Tuning a minibinder against a WhiB family regulator

The starting design is an 87-residue, largely helical minibinder, and the modelling cannot place it on its target with any confidence. That target is a WhiB family redox-sensing transcriptional regulator from Streptosporangium, or possibly one domain of it. Every structure and outcome here is computed, and none rests on a binding measurement.

Target sequence: MAIAAAIRTWHDDAECRGIDHYVFANDTEPLPDGRPRPPYDDEEAKRYCRRCPVRERCLKDALDRRDFHLTRGGLNSDELRAESRRRVRRAAAAR

Starting binder: NNPNSPDSPDAIIRANYIKRQYPEVRKKLIKRIKKNIKKGDTKKVIRKIIQLIILDYLYELGDLDLLDIAIDKFLVDLELDEEEEQQ

Backbone model:
Amino acid sequence: MAIAAAIRTWHDDAECRGIDHYVFANDTEPLPDGRPRPPYDDEEAKRYCRRCPVRERCLKDALDRRDFHLTRGGLNSDELRAESRRRVRRAAAAR
Amino acid sequence: NNPNSPDSPDAIIRANYIKRQYPEVRKKLIKRIKKNIKKGDTKKVIRKIIQLIILDYLYELGDLDLLDIAIDKFLVDLELDEEEEQQ
Repeated sequence: MAIAAAIRTWHDDAECRGIDHYVFANDTEPLPDGRPRPPYDDEEAKRYCRRCPVRERCLKDALDRRDFHLTRGGLNSDELRAESRRRVRRAAAAR
Repeated sequence: NNPNSPDSPDAIIRANYIKRQYPEVRKKLIKRIKKNIKKGDTKKVIRKIIQLIILDYLYELGDLDLLDIAIDKFLVDLELDEEEEQQ
């Protein structure tokens, strides 16, 4: 029994379901021959996120789990980390 | 393959992302320490030196989850320092 098939979650409704994982990854490892990898372009990933019916839940999940290494919920890695810090600062200000 | 494995593509990408943040945050901490010395703000100098020691230790230890959390906390503190400086 496949674990994913046994448990239906909000991931099953995601627009990015089945898309190559590396579309969403900000991977800067050198190519196998040692050359630098091209800069990550998040636009394709963001197009999927903009159409995604569970985008808001995906964003919340990424922030809750600190999964900042992928473009999730419409935000790339750097944007996710900045948004996480922004929410911490807002919570501190409201105290 | 297993996404929770240390060798899975997701785990490798996450590890590399966190490791890339370390030298950038370290550079910011050192820059802030130098500014605080020039200002004579001994309390903030000591605080940032402690943060630098923790950052280096966690990086050497290899605990990526704890390193990631420390990075965010130190970045928030640096951002607050910058806001205070601009007031």

Each variant is built on the running best and compared with it. Mutated positions always belong to the binder.

1. Aspartate 72 goes to asparagine and glutamate 79 to glutamine, both in helix 3, where neither has a known partner. The variant underperforms in silico. It removes negative charge while roughly preserving shape, but it has no reliable pose either, so contacts cannot explain the drop.

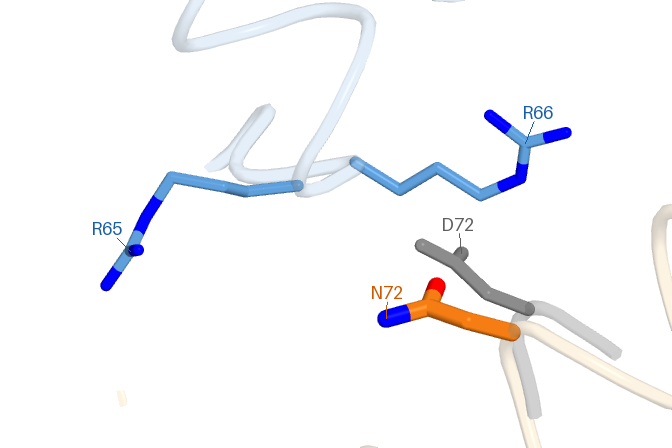
Aspartate 72 to asparagine near target Arg65 and Arg66, with the old binder overlaid on the new pose and, as in all close-ups, the old side chain gray, the new one orange and target residues blue. In every panel, a dashed line is a polar contact in that particular model; some don't hold up in repeat predictions, and the text doesn't count them.

2. Glutamate 83 to leucine changes an acid with no assignable contacts at the far end of helix 3. This is predicted to weaken binding. The greasy replacement brings no settled placement, and the cause is unclear.

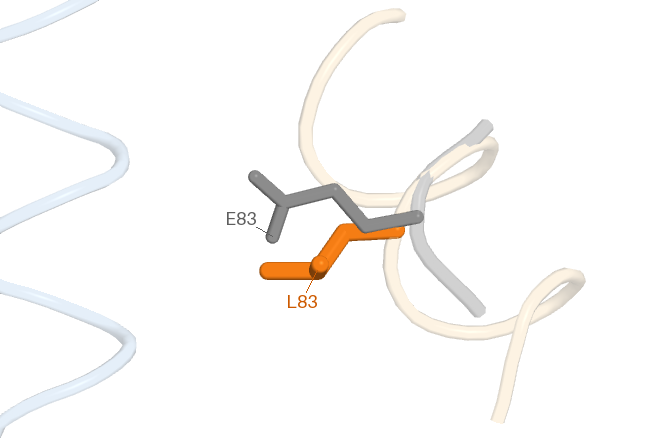
Glutamate 83 to leucine in overlay, with no target residue near enough to show.

3. Arginine 14 to glutamine in helix 1 comes with aspartate 68 to alanine and glutamate 79 to asparagine in helix 3, all without defined partners. Together they are predicted to diminish binding. The pose stays uncertain, and no single lost charge can be blamed.

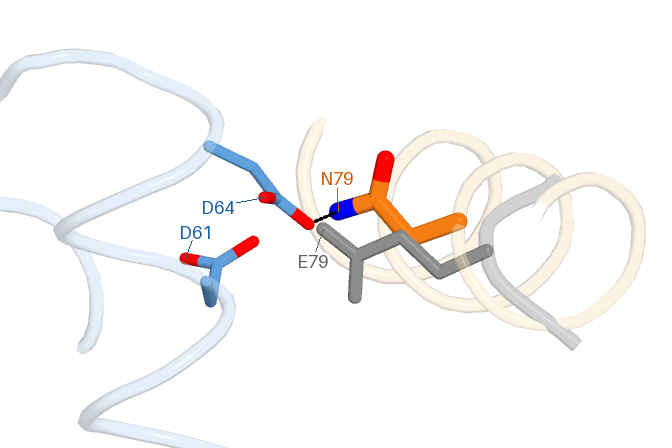
Glutamate 79 to asparagine in overlay, with target Asp61 and Asp64.

4. Arginine 20 to lysine and glutamine 21 to histidine alter helix 1, while glutamate 83 to lysine reverses a charge in helix 3. The old contacts are unknown. The combination underperforms in silico, and it offers no dependable interface from which to read a reason.

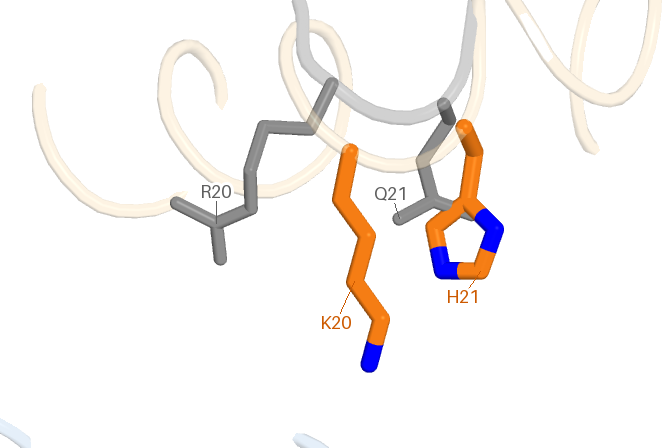
Arginine 20 to lysine and glutamine 21 to histidine in overlay, with no target residue in range.

5. Leucine 75 to phenylalanine enlarges a hydrophobic residue of helix 3 whose partners are undefined. Predicted binding is essentially unchanged. The ring does not settle the pose, and the leucine stays.

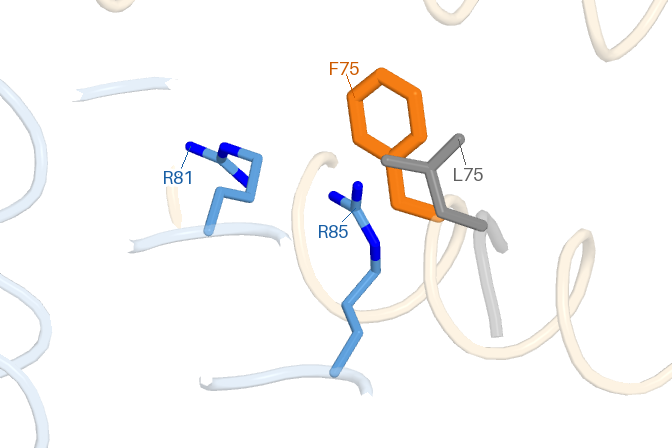
Leucine 75 to phenylalanine, with target Arg81 and Arg85.

6. Glutamate 79 to asparagine is now made alone, again with no old contacts to go on. The mutation is predicted to weaken binding. Placement remains unresolved, but all the substitutions here so far remove the acid and accompany a decline, which suggests that its charge is useful.

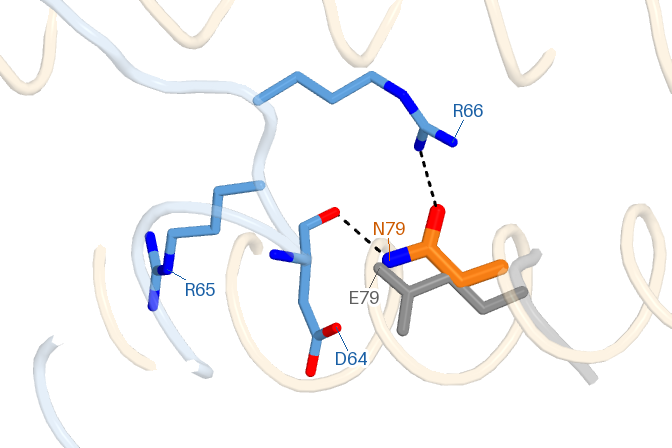
Glutamate 79 to asparagine in overlay, with target Asp64, Arg65 and Arg66.

7. Valine 76 to proline falls within helix 3, at a position with no established contact. In silico, the variant underperforms and still lacks a trustworthy pose. Proline cannot donate a backbone hydrogen bond, so it may disturb the helix.

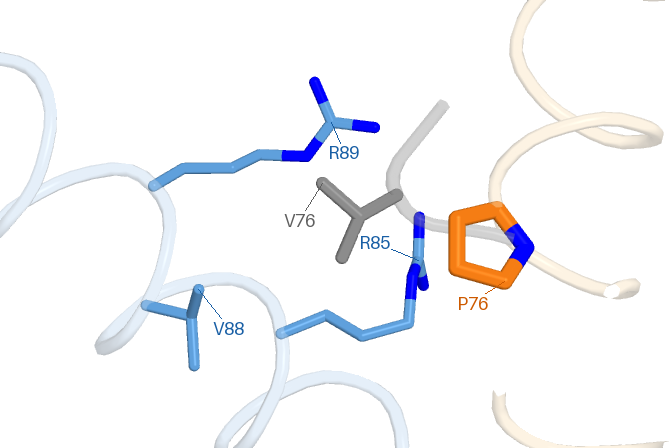
Valine 76 to proline, with target Arg85, Val88 and Arg89.

8. Glutamate 79 to serine, leucine 80 to isoleucine and glutamate 83 to arginine rework the end of helix 3, where partners are still unassigned. The set is predicted to diminish binding. No firm pose emerges, though the result fits a preference for acids on this stretch. The starting design remains the running best.

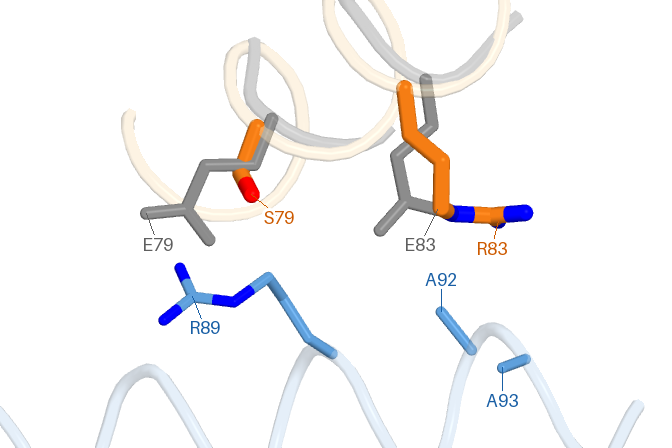
Glutamate 79 to serine and glutamate 83 to arginine in overlay, with target Arg89, Ala92 and Ala93.

9. Asparagine 2 to proline changes the N-terminal loop, at a residue with no known contact. The variant outperforms the start in silico and becomes the running best. The binder can now be placed on the target, yet Pro2 touches nothing consistently. Contacts at this position do not explain the gain, though proline may help by stiffening the loop.

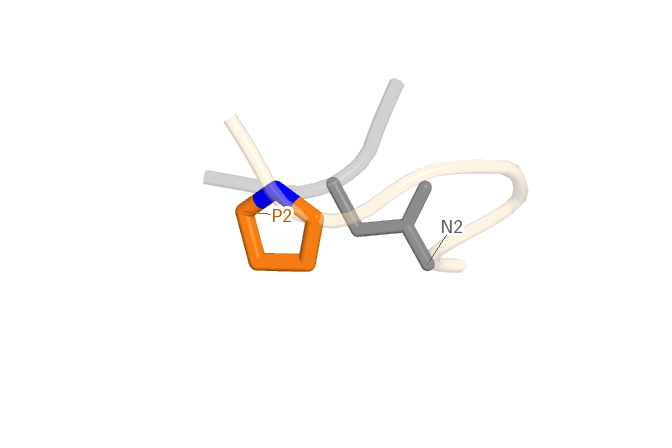
Asparagine 2 to proline, with no target residue close enough to draw.

10. Asparagine 16 to arginine replaces a helix 1 residue that rests against target Glu29. This is predicted to boost binding greatly, and it is carried forward. Arg16 keeps the Glu29 contact and adds a salt bridge to target Asp27, so a long, positive side chain appears well suited to this acidic loop. Its neighbours adjust too. Binder Arg20 gains a hydrogen bond to target Asn26, and binder Arg14 gains one to the backbone of target Arg66. Binder Tyr17 settles against Asn26 while giving up its hydrogen bond to the backbone of target Ser77.

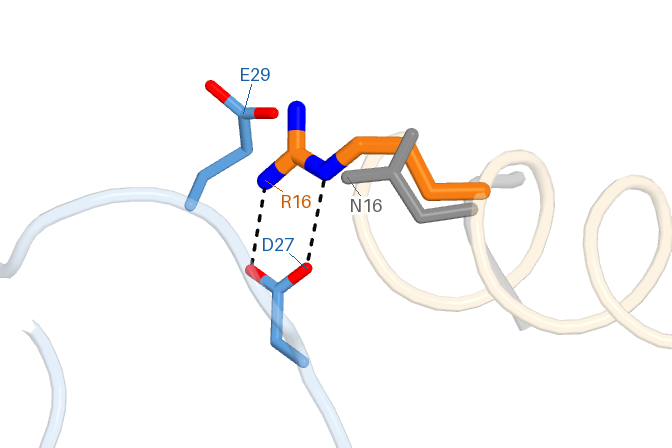
Asparagine 16 to arginine, with target Asp27 and Glu29.

11. Arginine 20 to lysine is tested alone. The arginine hydrogen bonds to both the side chain and backbone of target Asn26, pairs with Asp27 and lies against Thr28. Predicted binding weakens sharply. Of these contacts, lysine keeps only the bond to the Asn26 side chain. Farther off, binder Arg14 loses its hydrogen bond to target Arg66, and binder Asp72 parts from target Arg85. Charge alone is evidently insufficient, probably because lysine's amine cannot match the reach and spread of arginine's hydrogen bond donors.

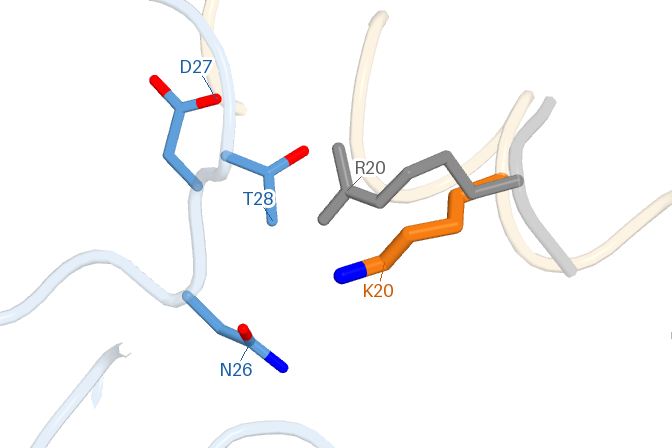
Arginine 20 to lysine, with target Asn26, Asp27 and Thr28.

12. Asparagine 4 to glutamate is paired with arginine 14 to tyrosine. Asn4, in the loop, just grazes target Arg65, while Arg14 bonds to the backbone of target Arg66 and leans on His69. The pair underperforms badly in silico. Glu4 finds no lasting partner, and Tyr14 retains His69 but not the hydrogen bond. Helix 1 also loosens, as binder Ile13 leaves target Asp27, Tyr17 leaves Asn26, and Arg20 loses its bond to the Asn26 side chain. That wider slippage may account for the drop, though either mutation could cause it.

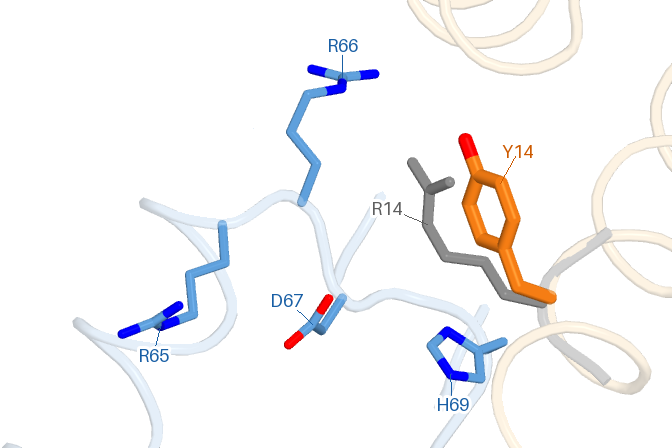
Arginine 14 to tyrosine, with target Arg65, Arg66, Asp67 and His69.

13. Arginine 16 to isoleucine, aspartate 72 to glutamate and glutamate 79 to valine come together. Arg16 engages target Asp27 and Glu29, Asp72 forms salt bridges with Arg66, Arg81 and Arg85, and Glu79 with Arg85 and Arg89. The variant is predicted to diminish binding severely, and the complex no longer has a reliable arrangement. Removing complementary charges from both helices is a plausible cause. The effect of lengthening the acid at 72 cannot be separated out.

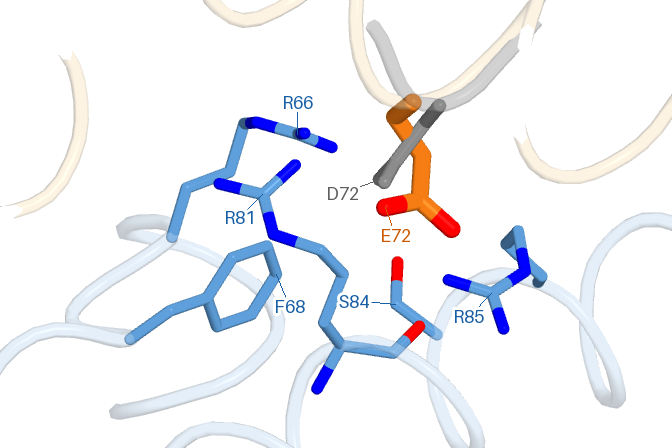
Aspartate 72 to glutamate, overlaid on the earlier pose, with target Arg66, Phe68, Arg81, Ser84 and Arg85.

14. Arginine 16 to aspartate reverses the charge facing target Asp27 and Glu29. The result is a large predicted weakening of binding, with the pose lost. Aspartate is about the size of the original asparagine, which allowed a pose, so repulsion from the acidic loop probably adds to the cost of the missing salt bridge.

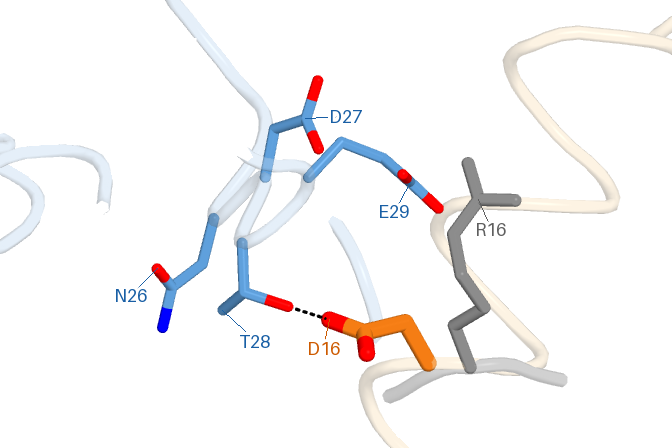
Arginine 16 to aspartate, with target Asn26, Asp27, Thr28 and Glu29.

15. Isoleucine 13 to serine, arginine 14 to alanine and leucine 75 to aspartate span both helices. Ile13 sits against target Ala25, Asp27 and His69, Arg14 meets His69 and the Arg66 backbone, and Leu75 lies along Arg85. This variant heavily underperforms in silico and cannot be placed with confidence. Stripping away so much packing surface is the likely reason, though each mutation's share is unknown.

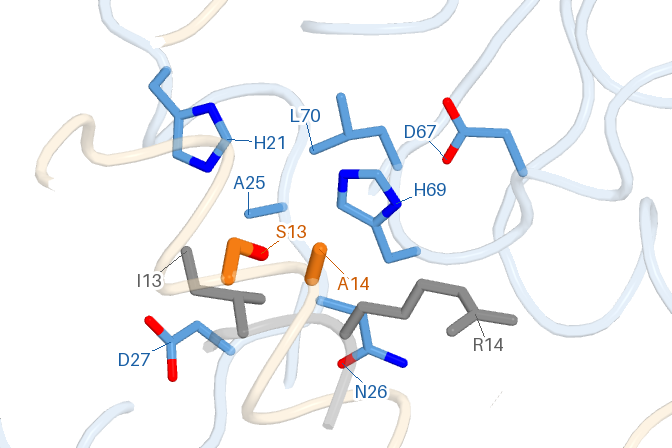
Isoleucine 13 to serine and arginine 14 to alanine, with nearby target residues including Ala25, Asp27 and His69.

16. Aspartate 68 to tyrosine replaces a helix 3 acid that bridges target Arg66 and Arg81 and also shares a backbone hydrogen bond with Arg66. It is predicted to weaken binding drastically, and no dependable pose survives. A bulky, neutral ring cannot form those salt bridges and may crowd the arginines, so Asp68 looks like an anchor.

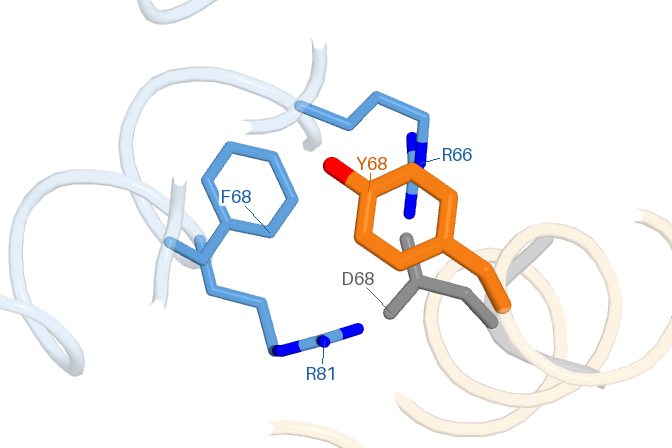
Aspartate 68 to tyrosine, overlaid on the earlier pose, with target Arg66, Phe68 and Arg81.

17. Asparagine 4 to glycine joins isoleucine 18 to leucine and lysine 28 to alanine. Asn4 brushes target Arg65, and the two helix 1 residues have no consistent partner. The variant outperforms the running best in silico and replaces it. Gly4 lightly touches target His11, Arg65, Asp67, Leu70 and Arg72, Leu18 grazes Arg81, and Ala28 stays out of contact. Binder Pro2 now lies against target His11, Ala14 and Arg17. Glycine's flexibility may let the loop settle there, although no mutation is isolated. The gain comes despite losing the bond from binder Arg14 to target Arg66 and the pairing of binder Asp72 with target Arg85, so neither seems essential.

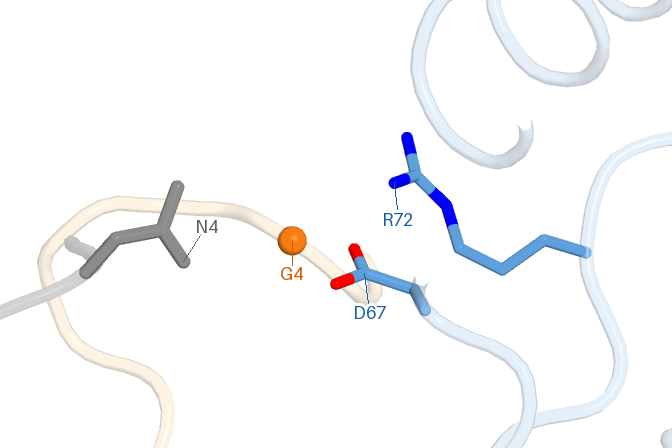
Asparagine 4 to glycine in overlay, with target Asp67 and Arg72.

18. Glutamine 21 to glutamate in helix 1 accompanies lysine 73 to isoleucine in helix 3. Gln21 hydrogen bonds to target Arg81, while Lys73 has no regular contact. The pair is predicted to strengthen binding and is kept. Glu21 makes a salt bridge with Arg81, and Ile73 remains unengaged. Binder Arg14 recovers its bond to the target Arg66 backbone, and binder Asp72 comes to rest on target Val88. The new salt bridge is the most direct explanation, but removing a positive charge from helix 3, which faces target arginines, could also contribute.

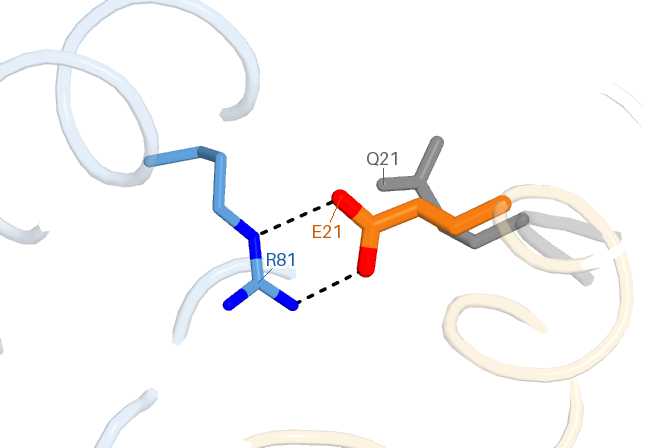
Glutamine 21 to glutamate, with target Arg81.

Variant 18 is the best design overall. It far outperforms the start in silico and has a confidently modelled interface, carrying Pro2, Gly4, Arg16, Leu18, Glu21, Ala28 and Ile73.

Final binder: NPPGSPDSPDAIIRARYLKREYPEVRKALIKRIKKNIKKGDTKKVIRKIIQLIILDYLYELGDLDLLDIAIDIFLVDLELDEEEEQQ

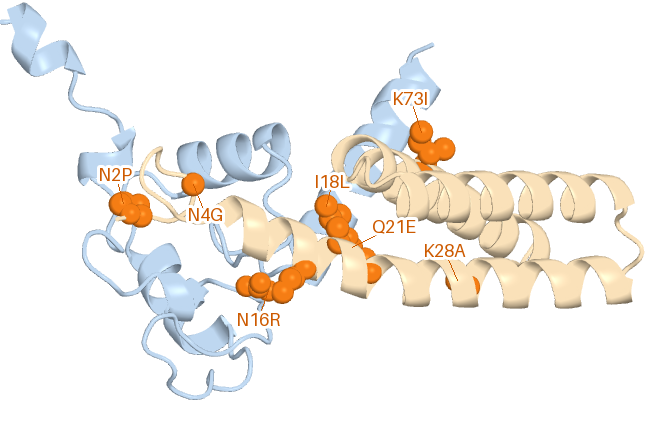
The final complex, with the target pale blue, the binder pale orange and side chains that differ from the start shown as orange spheres.

The predictions favor a binder that matches two oppositely charged regions of this target. The acidic loop from Asn26 to Glu29 is best served by arginines at binder positions 16 and 20, the former pairing with Asp27 and the latter hydrogen bonding to Asn26. Beside them, binder Ile13, Arg14 and Tyr17 supply sizeable side chains that pack around target His69.

The target's arginine-rich face favors acids. Binder Asp68 and Asp72 pair with target Arg66 and Arg81, Glu21 with Arg81, Glu79 with Arg85 and Arg89, and Glu83 with Arg89. Between these acids, the hydrophobic Ile71, Leu75, Val76 and Leu80 lie along the target helix from Arg81 to Arg89. At the binder's N-terminus, the favored loop has proline at 2 and glycine at 4, with Pro2 resting on the target near His11 and Arg17.

The clearest changes to avoid, each tested alone, are aspartate at 16, lysine at 20 and tyrosine at 68. With less structural evidence, the predictions also disfavor proline at 76 and giving up the acids at 79 and 83.